Designing a nanobody against a helical face of Cmr5

How does a protein grip a surface that is part oil and part salt? The site considered here, on the CRISPR type III-B/RAMP module-associated protein Cmr5 from Desulfitobacterium dehalogenans, mixes aromatic rings and a leucine with acidic and basic side chains, all set on helices. A binder has to cover the greasy parts without burying a charge that has no partner. Everything said here about structure and binding comes from computational prediction, not measurement.

Target sequence: MSVKSFYLERAKYAYDEIVEFKKKHSNNQSKSQSKLKSYSKSIPSYIKMNGLLATVAFLNNKRNGNDSVDKEAYKGLYDITVKWLKQAGFLKIENNDLLDSLVKSSPSKYKNVEREVLSLFTWIRRFAEGELEGED

Starting nanobody sequence: QVQLVESGGGLVQAGGSLRLSCAASGFTRRFYIEAWYRQAPGKEREWVAAIIVGNGDTKYADSVKGRFTISRDNAKNTVYLQMNSLKPEDTAVYYCYVLSGGEYWGQGTQVTVSA

Computed backbone of the complex, before any changes:
Amino acid sequence: MSVKSFYLERAKYAYDEIVEFKKKHSNNQSKSQSKLKSYSKSIPSYIKMNGLLATVAFLNNKRNGNDSVDKEAYKGLYDITVKWLKQAGFLKIENNDLLDSLVKSSPSKYKNVEREVLSLFTWIRRFAEGELEGED
Amino acid sequence: QVQLVESGGGLVQAGGSLRLSCAASGFTRRFYIEAWYRQAPGKEREWVAAIIVGNGDTKYADSVKGRFTISRDNAKNTVYLQMNSLKPEDTAVYYCYVLSGGEYWGQGTQVTVSA
Repeated sequence: MSVKSFYLERAKYAYDEIVEFKKKHSNNQSKSQSKLKSYSKSIPSYIKMNGLLATVAFLNNKRNGNDSVDKEAYKGLYDITVKWLKQAGFLKIENNDLLDSLVKSSPSKYKNVEREVLSLFTWIRRFAEGELEGED
Repeated sequence: QVQLVESGGGLVQAGGSLRLSCAASGFTRRFYIEAWYRQAPGKEREWVAAIIVGNGDTKYADSVKGRFTISRDNAKNTVYLQMNSLKPEDTAVYYCYVLSGGEYWGQGTQVTVSA
């Protein structure tokens, strides 16, 4: 029966994660920051056009790819999403396997998770735009 | 030096109105969110209202919808909380909150609503 608002909790979470990503990628190459900024703009449209499951499959493939800069950006977006869905209680996710959790979800839970991920990315985009280095 | 200074609190009868102000000074980073929280004695601090700097979107806790209005004067970096139809359960210390290169809190201003 919590009266806590996910609106501000979601925003604070996204802010902290973007700042943490910036810290982790400031000493190596800021190109991963630029890539995360660019990709965070694309994710909401990808979800709306192709659905959440296809988007997660795409992120999962890319976070395991060969390009170290792209890989770190996609891994960042994937991990930020998984961590939020777990701590906010939207999904039980084992072994960092978001695809498996989504496939096993009821239609109504899947739809709620999709809305939540879209809402989370509204904040991720804003904070990435404002805090991350590099031109996209 | 970064500062948030609240004003406008006080004692008011139930059904009355108050307008809180929070003046921000010394900030050099982009403002993302400005909000009001409140804390009654022995209770956790709770969110009341928020405004998104830039696009002006506002959001309210269910307990204050239709009674409270948050607004912002961009030129002065000042956020306001207009509180109408006040109830005794609105009695609390009200805190200004800013997200701008970090989280910042004001010192709080007391609002007391008598029956």

Residues are numbered sequentially along each chain, not by an antibody scheme. The target presents Y7, L8, E9, K12, Y15 and D16 from one stretch, and W123, R126, F127, G130 and E131 from another. The nanobody meets them with its three loops, CDR1 to CDR3, and part of its framework. Every edit is in the nanobody, and each trial is made on and compared with the best design so far, called the template.

Trial 1. Q: Do R29K, F31I and I33V, all in CDR1, weaken the predicted interaction between binder and target? A: No, the modelled interaction tightens. Position 29 gives up its salt bridge with target E131, and position 31 has no steady contact before or after. The smaller V33 keeps target W123 but lets go of target L8. Elsewhere, binder W47 and A50 reach target Y7 as binder I52 leaves it, and binder Y32 reaches target G130. The nanobody may be settling into a better fit, though no single edit can take the credit. All three enter the template.

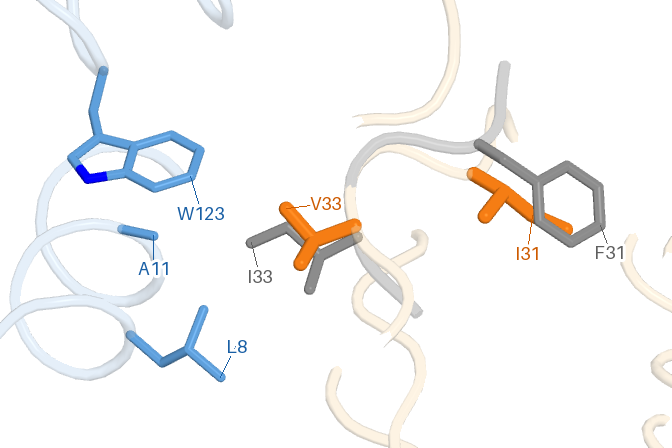
I33V and F31I near target L8, A11 and W123, with old side chains in gray, new ones in orange and target residues in blue. These views use one predicted model apiece and draw its polar contacts as dashes; a bond that most other predictions lack is treated as absent in the text.

Trial 2. Q: Good or bad for predicted binding: V33M in CDR1, with G101S and E103S in CDR3? A: Bad, by a wide margin, and the template stands. In the template, V33 rests on target W123, the backbone of G101 hydrogen-bonds to target Y15, and E103 lies against target K12. The variant yields no reliable docked structure. A long methionine might crowd the tryptophan, or serine might disfavor a backbone shape that glycine allows, but the edits cannot be separated.

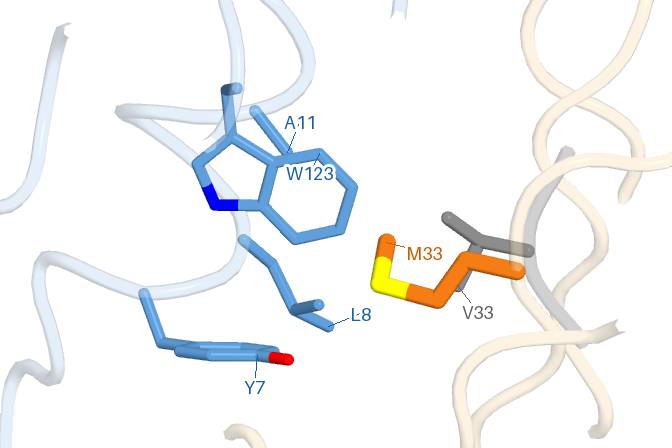
V33M with target Y7, L8, A11 and W123.

Trial 3. Q: Is this nanobody a worse binder after Y32R in CDR1 than the template is? A: Yes, it is predicted to bind far worse, and the edit is dropped. Binder Y32 lies against target Y15, F127, G130 and E131, and hydrogen-bonds to E131. With arginine, the complex cannot be modelled with confidence. Arginine could in principle pair with the glutamate, but it probably cannot replace a flat ring among aromatic neighbors.

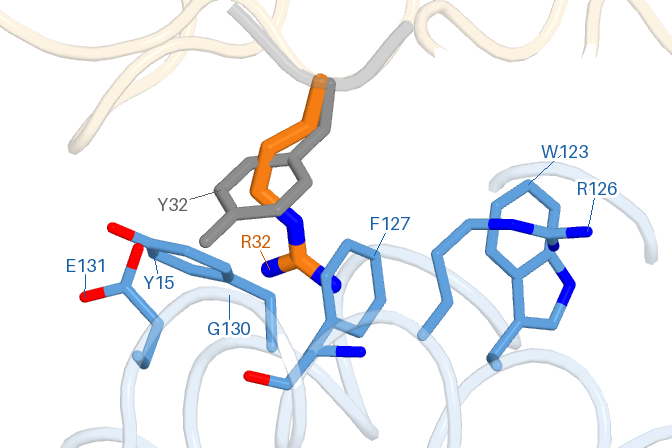
Y32R laid onto the earlier design's pose, with target Y15, W123, R126, F127, G130 and E131.

Trial 4. Q: If we make E103H in CDR3, do we lose predicted affinity? A: No, the model says we gain it. The glutamate only lies against target K12, whereas histidine keeps that contact and adds packing and a hydrogen bond with target D16. An acid is a poor partner for aspartate, while a histidine ring can donate a hydrogen bond to it, which plausibly explains the gain. Among other shifts, binder Y97 moves from target L8 to K12, and binder G102 gains a backbone hydrogen bond to target Y15. H103 joins the template.

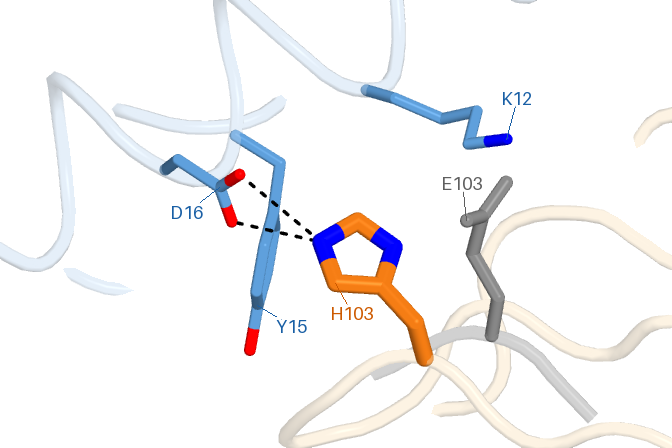
E103H with target K12, Y15 and D16.

Trial 5. Q: Do I52V in CDR2 and G102S and H103Q in CDR3 weaken the modelled interaction? A: Yes, they are predicted to weaken it, so none is kept. V52 holds on to target W123 and adds target R126. However, S102 lacks the glycine's backbone hydrogen bond to target Y15, and Q103 keeps target K12 but loses D16. Binder L99 also slips off target Y15. A looser CDR3 is the likely cause, although this trial alone cannot assign blame.

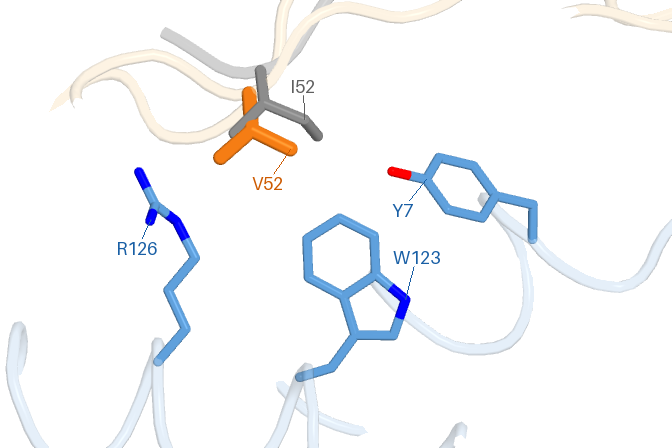
I52V with target Y7, W123 and R126.

Trial 6. Q: Good or bad for computed binding: Y97F, L99R and G101S, all in CDR3? A: Very bad, and the template is unchanged. Before the edits, Y97 leans on target K12, L99 covers target Y15 and F127, and G101 bonds to Y15 through its backbone. Afterwards, no dependable binding pose emerges. Putting a charge where leucine meets aromatic rings is a natural suspect, but the lost hydroxyl and the lost glycine may also matter.

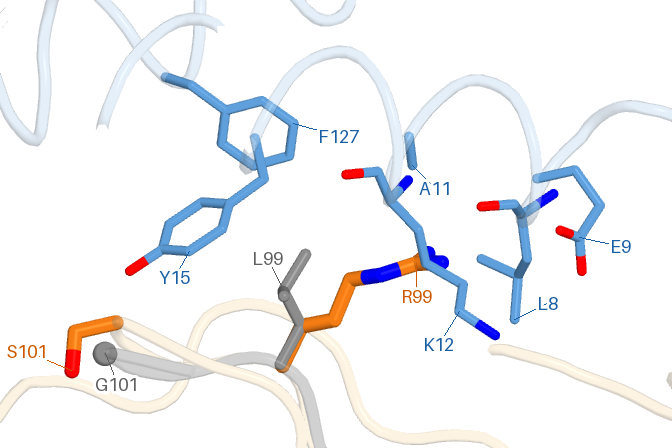
L99R and G101S laid onto the earlier design's pose, with target L8, E9, A11, K12, Y15 and F127.

Trial 7. Q: Does the nanobody bind worse after Y97S in CDR3 than the template does? A: Yes, far worse in the prediction, so tyrosine stays. Its ring lies against target K12, and with serine the model finds no convincing complex. Lysine has a long hydrocarbon stem that an aromatic ring can cover, and serine is probably too short to do so. The ring may also help support the loop.

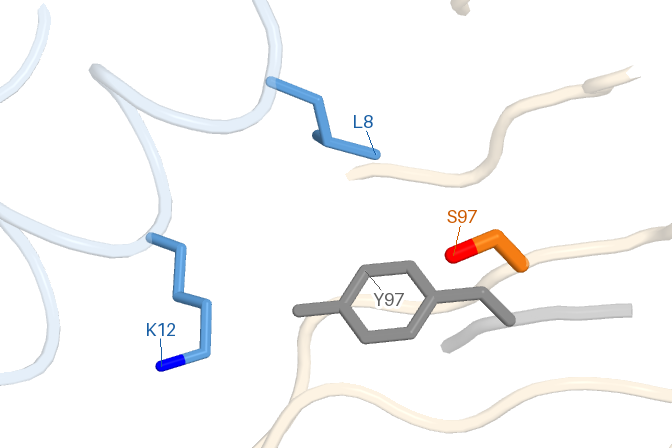
Y97S with target L8 and K12.

Trial 8. Q: If we make K59H in CDR2, with L99M and G102T in CDR3, is affinity expected to drop? A: Yes, predicted affinity falls steeply, and the edits are discarded. H59 keeps the lysine's contact with target Y7 and adds a hydrogen bond, while M99 keeps target Y15 and F127 and extends to A11 and K12. But T102 only grazes target Y15, where glycine makes a backbone hydrogen bond. Binder H103 also stops packing against target D16, and binder W47 leaves target Y7. A branched residue at 102 may distort the loop, though it is not tested alone. New contacts evidently do not guarantee a better design.

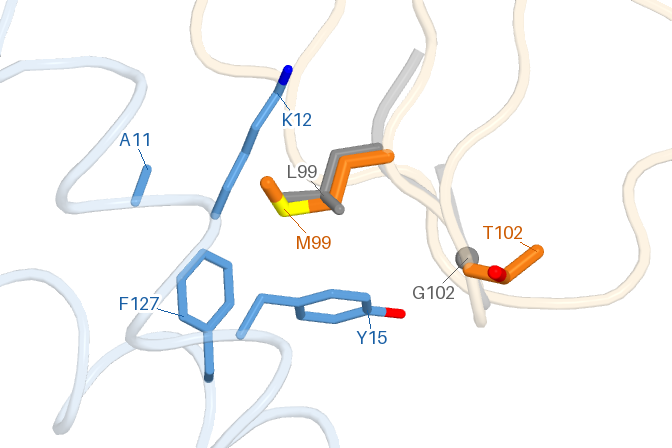
L99M and G102T with target A11, K12, Y15 and F127.

Trial 9. Q: Does I52L in CDR2 weaken the predicted interaction? A: No, the computed interaction is essentially unaffected. Leucine sits against target W123 just as isoleucine does. The two have the same size and similar greasiness, so this spot seems to tolerate a change in branching. With nothing gained, the template keeps I52.

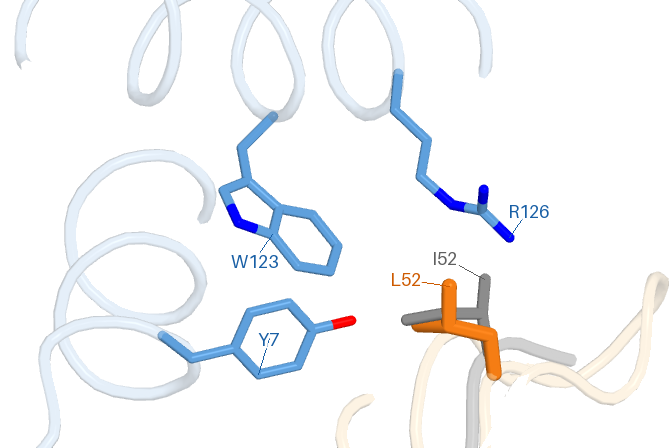
I52L with target Y7, W123 and R126.

Trial 10. Q: Good or bad for modelled binding: Y32D in CDR1? A: Decidedly bad, and it is not carried forward. In this template, Y32 touches target Y15, R126, F127 and E131, with a hydrogen bond to E131. Aspartate keeps R126 and F127 and forms a salt bridge with R126, but loses Y15 and E131. Binder K29 picks up a salt bridge with target E131, while binder W47 leaves target Y7. The new charge pairs apparently cannot repay the loss of a ring that spans both stretches of the site.

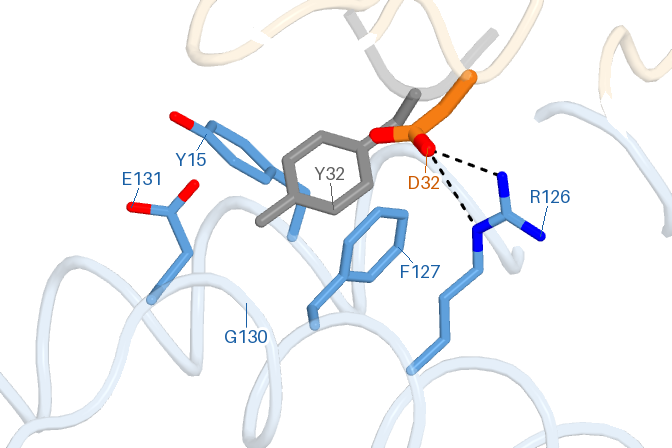
Y32D with target Y15, R126, F127, G130 and E131.

Trial 11. Q: Is the design a poorer binder after L99S in CDR3 than the template is? A: Yes, it is expected to bind much worse, and L99 remains. Leucine nestles against target Y15 and F127, whereas the serine variant has no trustworthy placement on the target. A small polar side chain presumably leaves these rings uncovered. That fits the suspicion about L99R in trial 6: this position seems to need hydrophobic bulk.

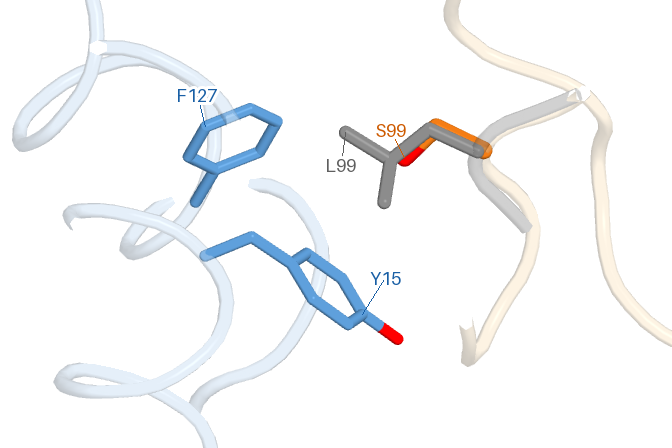
L99S laid onto the earlier design's pose, with target Y15 and F127.

Trial 12. Q: If we make H103Q alone in CDR3, do we lose affinity in the model? A: Yes, predicted affinity falls, so histidine is retained. Glutamine still lies against target K12 but neither touches nor hydrogen-bonds to target D16. Binder G102 loses its backbone bond to target Y15, and binder Y97 shifts from target K12 back to L8, undoing changes seen in trial 4. Simply removing the acid at 103 thus seems less useful than engaging D16. This edit could also account for much of the loss in trial 5.

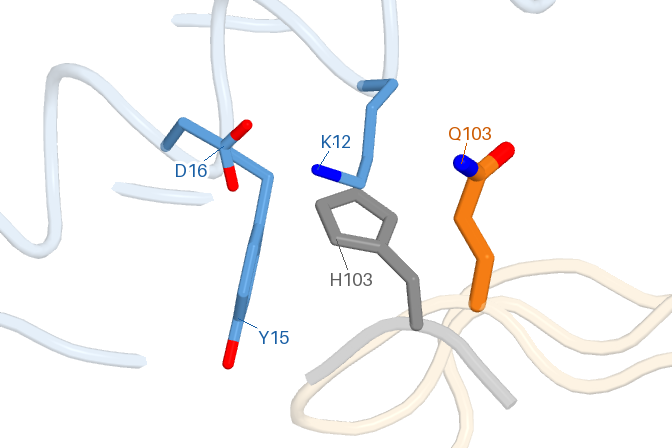
H103Q with target K12, Y15 and D16.

Trial 13. Q: Do R30P in CDR1, I52V in CDR2 and H103Q in CDR3 weaken the computed interaction? A: Yes, the predicted weakening is severe, and the template stays as it is. There, R30 only brushes target G130, I52 meets target W123, and H103 holds target K12 and D16. The variant cannot be docked with any certainty. The other two edits appear in the milder loss of trial 5, so suspicion falls on proline, which could bend CDR1 close to Y32. That remains unproven.

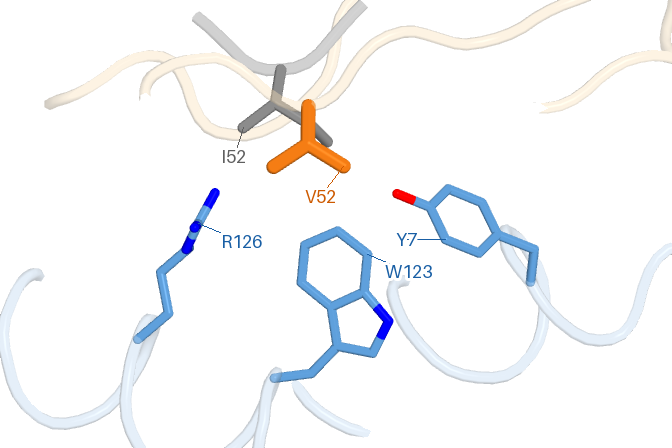
I52V with target Y7, W123 and R126.

Trial 14. Q: Good or bad for predicted binding: Y32A in CDR1? A: Bad, and heavily so, which leaves Y32 in place. Alanine keeps only target F127, giving up Y15, R126 and the hydrogen bond to E131. Binder K29 again pairs with target E131, and binder L99 reaches target A11, without rescuing the design. Since a basic, an acidic and a small neutral replacement all fare poorly, the tyrosine's own shape and hydroxyl are probably what count.

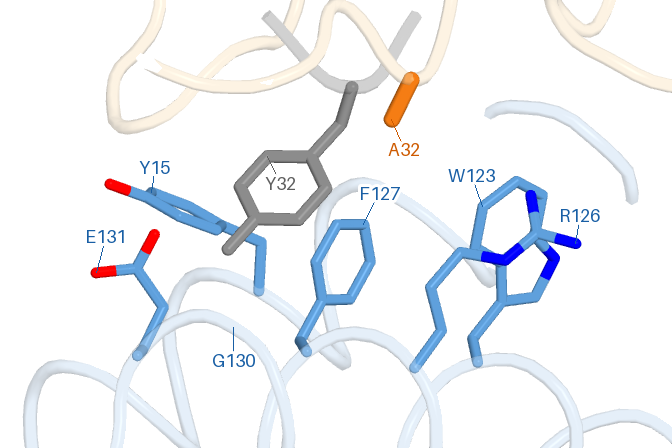
Y32A with target Y15, W123, R126, F127, G130 and E131.

Trial 15. Q: Is this nanobody a worse binder after V53R in CDR2 than the template is? A: No, it is predicted to bind better. Valine has no steady contact with the target, while R53 makes a backbone hydrogen bond with target R126. Binder W47 loses touch with target Y7. The new bond may help anchor CDR2, but the contacts do not explain why an arginine side chain in particular helps. R53 enters the template.

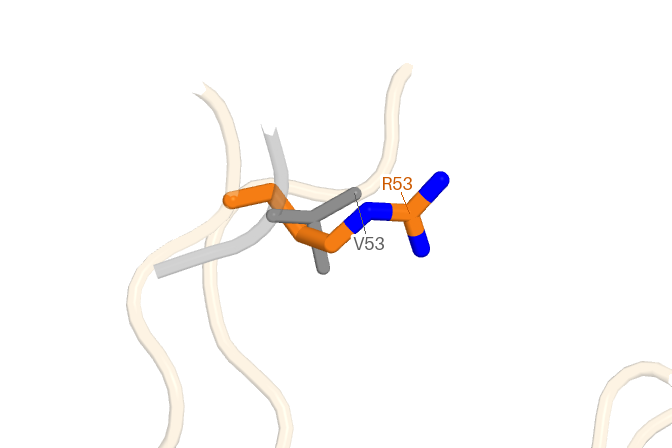
V53R, with no target residue close enough to be drawn.

Trial 16. Q: If we make G102R in CDR3, do we lose computed affinity? A: Yes, predicted affinity falls sharply, and the edit is set aside. The glycine's backbone hydrogen bond to target Y15 gives way to a glancing contact. Binder Y37 also loses a hydrogen bond to target K12, although binder W47 regains target Y7. The serine and threonine variants at 102 lack the same backbone bond, which suggests that this turn needs glycine's freedom or small size.

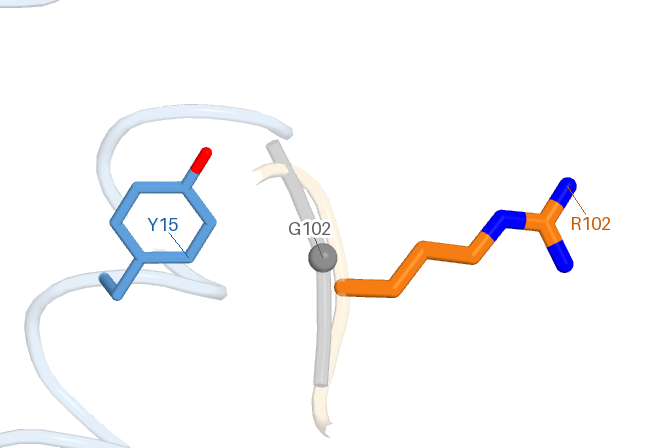
G102R with target Y15.

The best design overall is the one from trial 15, carrying R29K, F31I, I33V, V53R and E103H. It is predicted to bind far better than the starting nanobody, with moderate confidence in the modelled interface.

Final nanobody sequence: QVQLVESGGGLVQAGGSLRLSCAASGFTKRIYVEAWYRQAPGKEREWVAAIIRGNGDTKYADSVKGRFTISRDNAKNTVYLQMNSLKPEDTAVYYCYVLSGGHYWGQGTQVTVSA

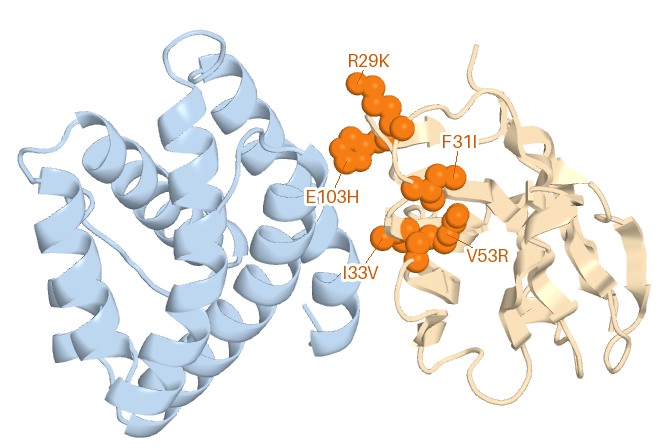
The whole final complex, with the target in pale blue, the binder in pale orange and side chains that differ from the start as orange spheres.

So what does this target want? The predictions favor covering target Y15 and F127 with a tyrosine at binder position 32, which also hydrogen-bonds to target E131, and a leucine at 99. In CDR3, they favor an aromatic ring at 97 against target K12, histidine at 103 to engage target D16, and glycines at 101 and 102 whose backbones bond to target Y15. The evidence for glycine is firmer at 102, since 101 changes only alongside other edits.

Around target W123, the favored designs carry modest aliphatic side chains: valine at binder position 33 and isoleucine or leucine at 52. Arginine is favored at 53, which makes a backbone bond with target R126. Binder Y37, W47 and A50 cover target L8, and binder K59 meets target Y7, though none of these is tested alone.

The predictions argue against shrinking binder residues 32, 97 or 99, placing a charge at 32, or adding a side chain at 102. Above all, they disfavor trading close packing on the target's aromatic rings for salt bridges nearby.